User: The target is the minor capsid protein from Listeriaceae: MIQRRLLIHNVEYKEYIPKSAYGEEWEEPVPVNRVRVQPVNRVVKTSNGDDIQSSTLIFIDRINSSPAFRPSEKSIFIFDNREYNVVSVDEVYTRGSNVHHWEVYCN

The starting nanobody, numbered sequentially like the target, is: QVQLQESGGGLVQPGGSLRLSCAASGFTDRVASLSWVRQAPGEGREWVSSIFPLDGTIFYAKSVKGRFTIARDNVKNTLYLLMDSLKSDDTAVYYCAKSNSPFGASADSWGQGTQVTVSS

All structures here are computed, so every effect on binding is a prediction rather than a measurement.

Assess whether V31D in the nanobody damages binding to the target.

Model: It does; predicted binding suffers. V31, in CDR1, has no stable contact with the target. The aspartate forms a salt bridge with target R62, but the nanobody's framework residue W47 stops resting against target E28. The new charge pair apparently does not repay what is lost, and the starting design remains the baseline.

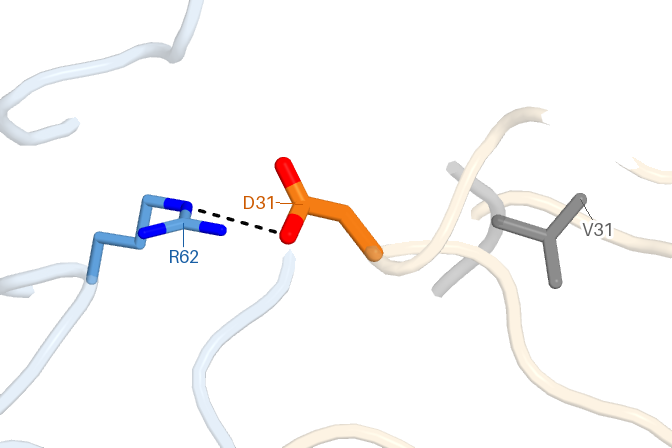
V31D near target R62, with the old binder laid onto the new pose, the old side chain in gray, the new one in orange and the target in blue. In every panel, a dashed line is a polar contact in that particular model; only those that persist from model to model count as bonds in the text.

User: Relative to the baseline, would R30D with N100K be expected to raise or lower binding?

Model: Raise it, most likely. In CDR1, R30 holds a positive charge close to target R62. D30 makes no consistent contact in this mutant, but it removes that likely repulsion. In CDR3, N100 has no steady partner, whereas K100 forms a backbone-to-backbone hydrogen bond with target R70. Either change could be responsible, and both go into the new baseline.

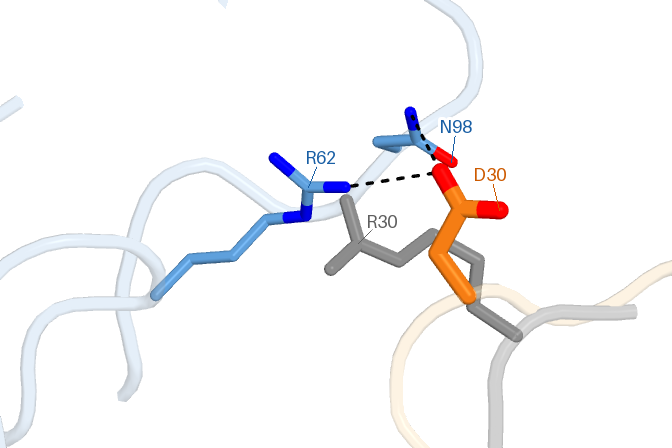
R30D with target R62 and N98, the old binder overlaid on the new pose.

User: Does S101M weaken or strengthen the nanobody's grip?

Model: It weakens the predicted grip greatly. S101, in CDR3, hydrogen-bonds to target E15, and with methionine there the nanobody has no reliable modelled position on the target. Methionine is longer and lacks the hydroxyl, so either crowding or the missing bond could be the cause. The baseline keeps serine.

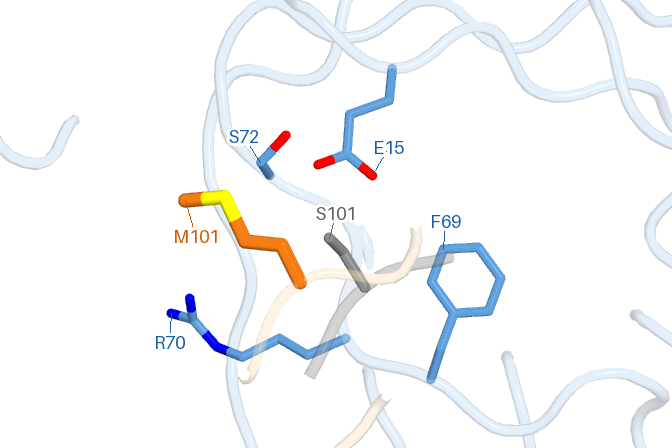
S101M among target E15, F69, R70 and S72.

User: Does F59E hurt binding?

Model: Yes, it is predicted to hurt badly. The ring of F59, in CDR2, lies against target V30, P31 and P67, and the glutamate mutant finds no convincing way to dock. A valine and two prolines make a nonpolar surface, which probably offers a carboxylate nothing in exchange for the water it must shed. The change is dropped.

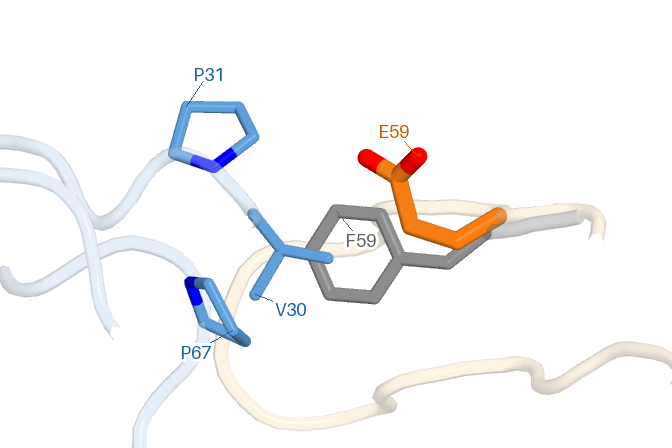
F59E laid onto the earlier pose, with target V30, P31 and P67.

User: What do F59L and S101W together do to affinity?

Model: They sharply reduce the expected affinity. The changes replace both the ring on target V30, P31 and P67 and the hydroxyl bonded to target E15, and no dependable complex emerges. Leucine is nonpolar but smaller than phenylalanine, while tryptophan is far bulkier than serine. Given S101M, the tryptophan might be enough to explain this, so leucine cannot be judged separately. Neither is kept.

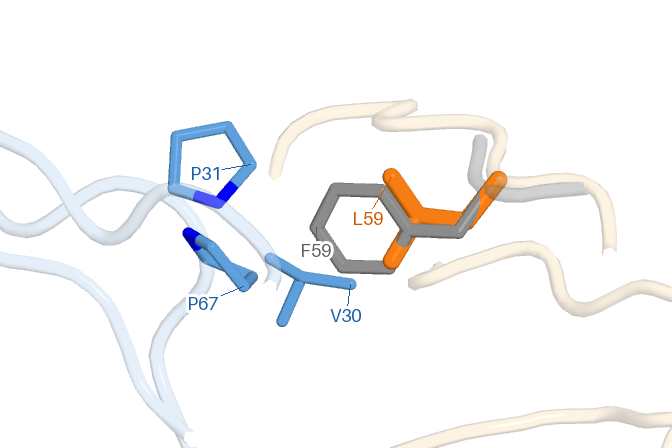
F59L placed on the earlier pose beside target V30, P31 and P67.

User: Assess whether D55M damages binding.

Model: It does; modelled binding suffers severely. D55, in CDR2, hydrogen-bonds to target S66, a role methionine is poorly suited to fill. The mutant's placement is too uncertain to show new contacts, so it is only an inference that this polar link helps seat the loop. D55 stays.

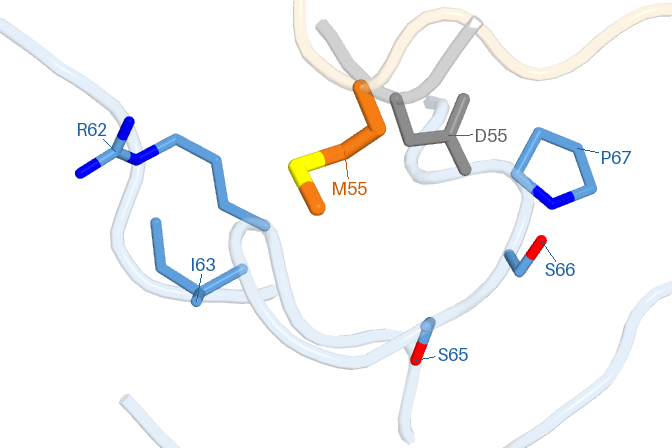
D55M with target R62, I63, S65, S66 and P67.

User: Would D30P with F59I be expected to raise or lower binding against the baseline?

Model: Lower it, most likely. Nanobody position 30 has no lasting contact as either aspartate or proline. I59, however, fails to keep the hold that F59 has on target V30, P31 and P67. Nanobody W47 picks up target V30, but in CDR3, P102 loses target Y13 and F103 loses target E27. A branched side chain may be a poor substitute for the flat ring, although the proline could also contribute by constraining CDR1. The baseline stands.

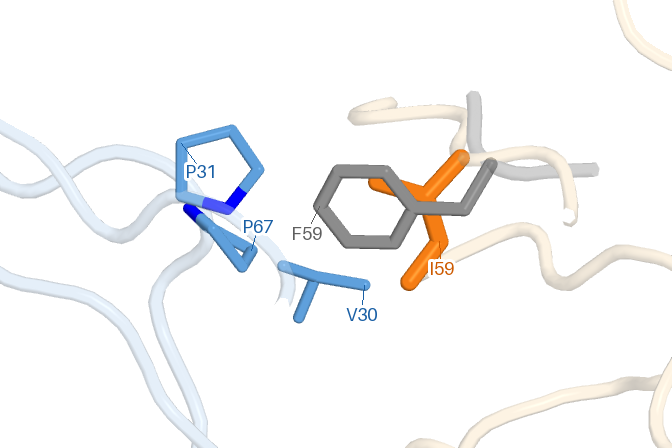
F59I beside target V30, P31 and P67.

User: Do D55F and F59D together weaken or strengthen the grip?

Model: They weaken it a great deal in the prediction. The baseline's hydrogen bond to target S66 and its packing on target V30, P31 and P67 give way to a complex with no settled arrangement. CDR2 still has an aspartate and a phenylalanine at these two positions, but swapped, which likely leaves each facing a surface that suits the other. Both changes are discarded.

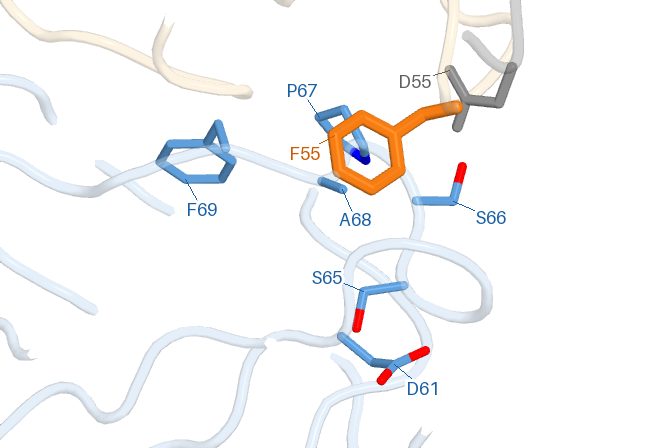
D55F laid onto the earlier pose, with target D61, S65, S66, P67, A68 and F69.

User: Does F52L with F59N hurt binding?

Model: Yes, computed binding falls steeply. Both CDR2 rings press on target P67, and F59 also covers target V30 and P31. With leucine and asparagine, the nanobody cannot be placed with confidence. Aromatic faces stack well against proline, so losing both plausibly undoes this patch, though the share of each change is unknown. The baseline retains both rings.

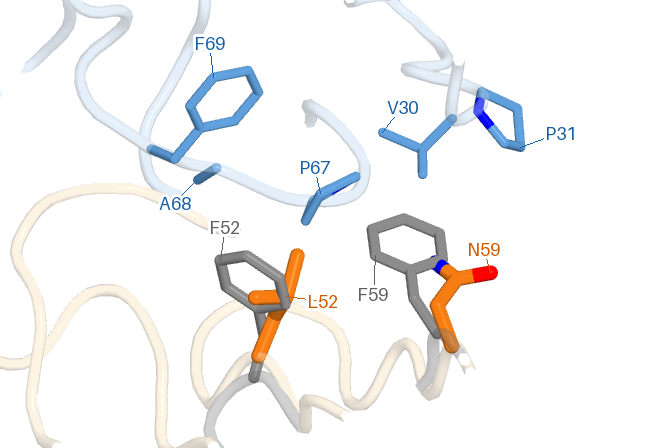
F59N and F52L on the earlier pose, with target V30, P31, P67, A68 and F69.

User: What does T57L do to affinity?

Model: It leaves predicted affinity about the same. T57, in CDR2, hydrogen-bonds to target S66 and touches target P67; leucine keeps only the latter contact, and the nanobody shifts. Its W47 now meets target E27, while its K62 and K100 form salt bridges with target E25 and E91, respectively. In exchange, F59 leaves target P31, K62 loses its backbone hydrogen bond to target E28, and S101 loses its bond to target E15. Gains and losses seem to cancel, and the baseline keeps T57.

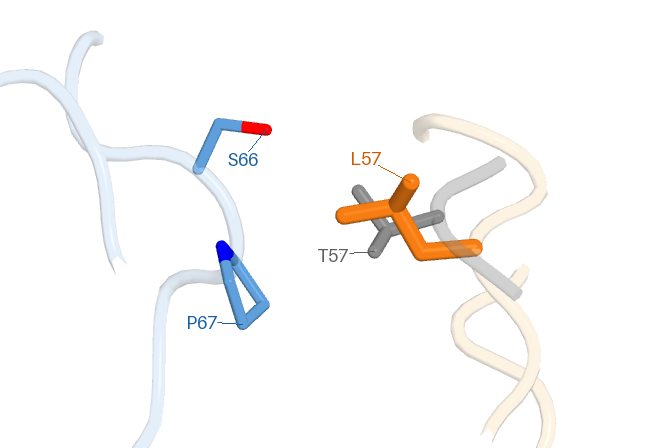
T57L next to target S66 and P67.

User: Assess whether K100Y damages binding.

Model: It does; binding is predicted to suffer heavily. K100 shares a main-chain hydrogen bond with target R70, and the tyrosine mutant has no trustworthy docked position. Tyrosine has the same backbone atoms, so that contact alone does not explain the result. The ring may fit poorly, or the positive charge may matter. K100 stays.

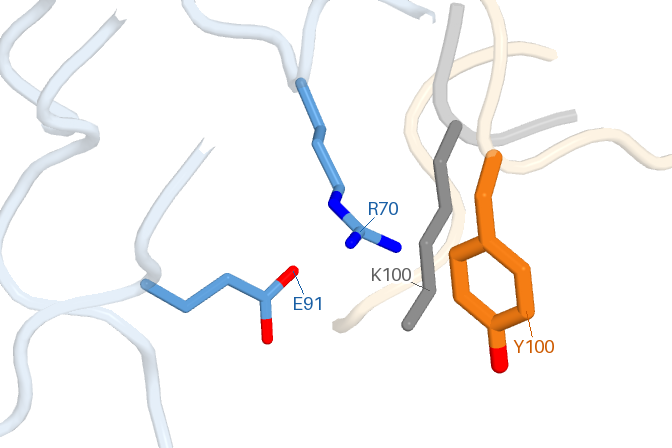
K100Y with target R70 and E91.

User: Relative to the baseline, should S101D raise or lower binding?

Model: Lower it, most likely, and by a wide predicted margin. Serine can donate a hydrogen bond to target E15, whereas aspartate would bring a negative charge up to that glutamate, and no clear bound arrangement results. Repulsion is plausible, but uncharged methionine also fares badly here, so size may be the common problem. The change is not kept.

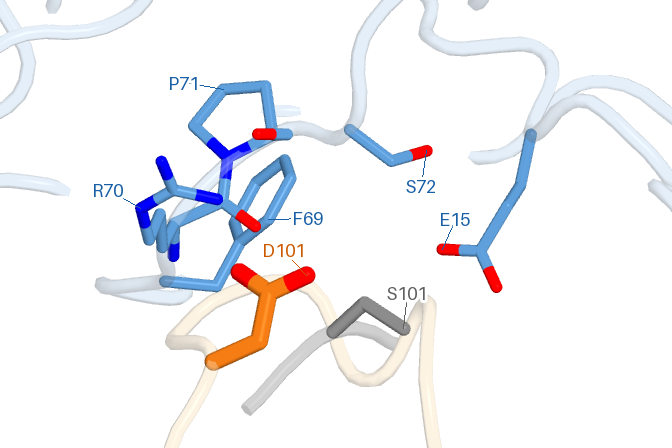
S101D laid onto the earlier pose, with target E15, F69, R70, P71 and S72.

User: Does S101G weaken or strengthen the grip?

Model: It strengthens the modelled grip. Glycine gives up the hydrogen bond to target E15 and only grazes target F69, but its neighbour P102 gains contact with target V30. The serine's bond is therefore dispensable in the predictions. Taken with the larger replacements, this suggests that the position needs to be small, perhaps so that CDR3 can settle against the surface. S101G joins the baseline.

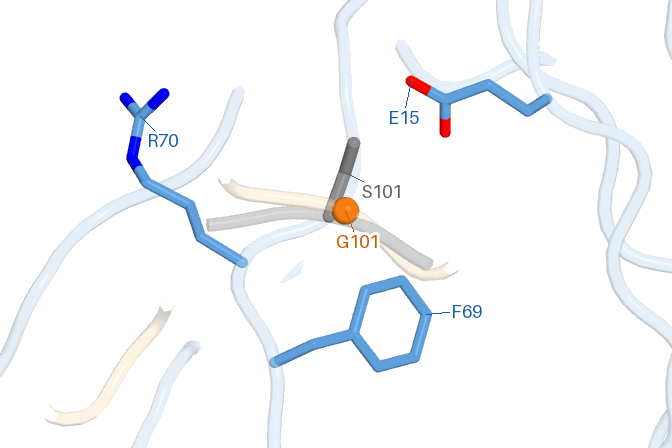
S101G near target E15, F69 and R70.

User: Does A32F with S106R hurt binding?

Model: No, it is predicted to help. In CDR3, S106 only brushes target E15 and P18. The longer arginine lies against target E15 and S72, forms a salt bridge with that glutamate and hydrogen-bonds to the backbone of target R70, though it also comes near R70's positive charge. CDR1 position 32 has no regular target contact before or after. The contacts point to R106, but neither change is tested alone, and both enter the baseline.

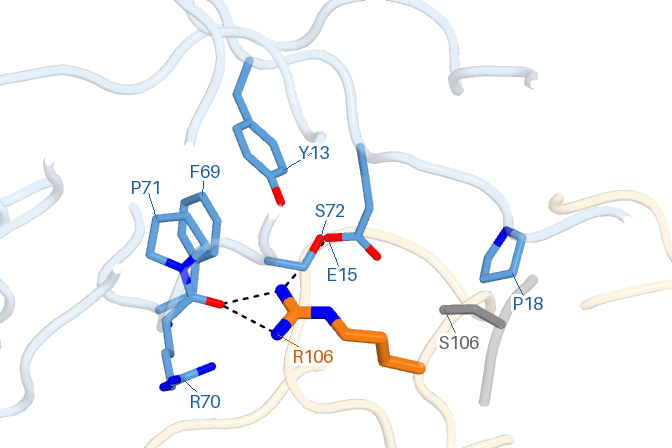
S106R with target Y13, E15, P18, F69, R70, P71 and S72.

User: What does F52V do to affinity?

Model: It reduces computed affinity drastically. In the current baseline, F52 sits against target P67 and F69, and with valine no well-defined complex is predicted. Valine is also hydrophobic, so the reach and flat face of the ring are probably what this patch needs. F52 is retained.

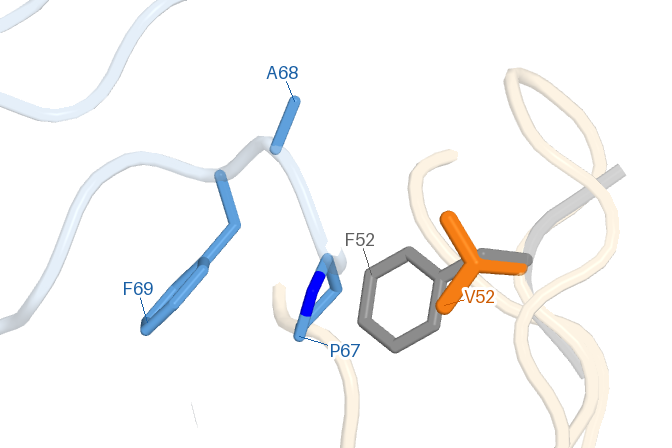
F52V beside target P67, A68 and F69.

User: Assess whether F103G damages binding.

Model: It doesn't; predicted binding improves. F103, in CDR3, contacts target E15, E27 and V30, while glycine scarcely reaches E27. Other nanobody residues gain, however: G104 makes a backbone hydrogen bond to target E27, A105 meets target I17, and L54 in CDR2 leans on target R62, although W47 loses target E28. Removing the ring may let the loop bend and lie closer to the target. F103G is carried forward.

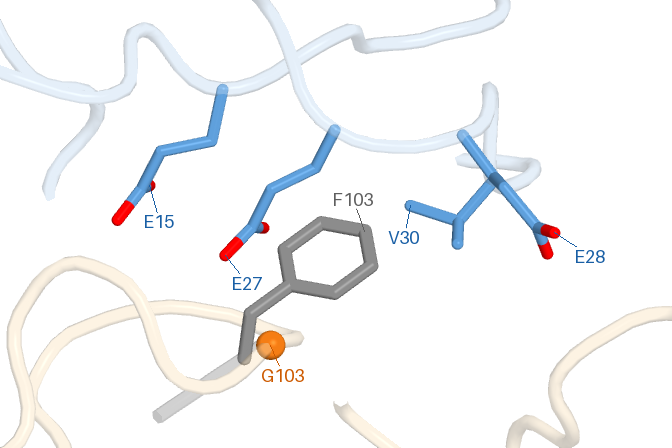
F103G with target E15, E27, E28 and V30.

User: Which design is best overall?

Model: The one carrying R30D, A32F, N100K, S101G, F103G and S106R. It is predicted to bind far better than the start, and its interface is modelled with confidence.

Its sequence is: QVQLQESGGGLVQPGGSLRLSCAASGFTDDVFSLSWVRQAPGEGREWVSSIFPLDGTIFYAKSVKGRFTIARDNVKNTLYLLMDSLKSDDTAVYYCAKSKGPGGARADSWGQGTQVTVSS

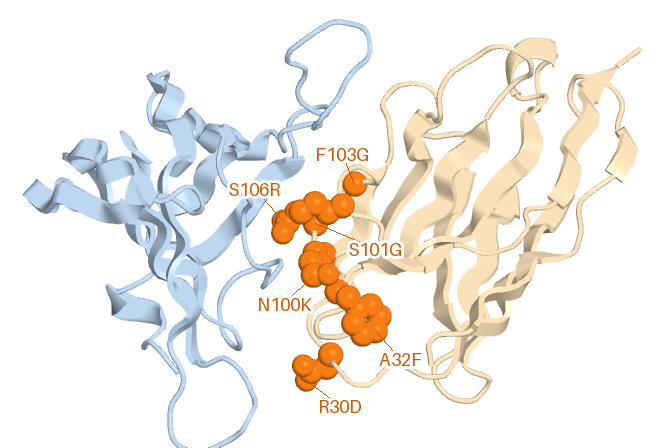
The whole final complex, with the target in pale blue, the nanobody in pale orange and the side chains that differ from the start as orange spheres.

User: What does this target want from a binder?

Model: In CDR2, the predictions favor aromatic rings at 52 and 59, covering the target's nonpolar V30, P31, P67 and F69, along with an aspartate at 55 to hydrogen-bond with target S66. Position 57 is more tolerant, accepting threonine or leucine.

In CDR3, they favor glycine at 101 and 103, on either side of P102, which rests on target Y13, V30 and F69. The backbones of G104 and A105 then bond to target E27, and an arginine at 106 pairs with target E15. Lysine is much preferred to tyrosine at 100.

In CDR1, the favored design has aspartate at 30, which forms a salt bridge with target R62 in the final model, and valine at 31, which there touches target W102. D30 and R106 each arrive with a second change, so their individual value is inferred.

The predictions argue against smaller or polar replacements for the CDR2 rings, nonpolar residues at 55, side chains larger than serine at 101, and aspartate at 31. They also favor judging the whole interface, since a mutant can gain a salt bridge and fare worse, or give up a well-packed ring and fare better.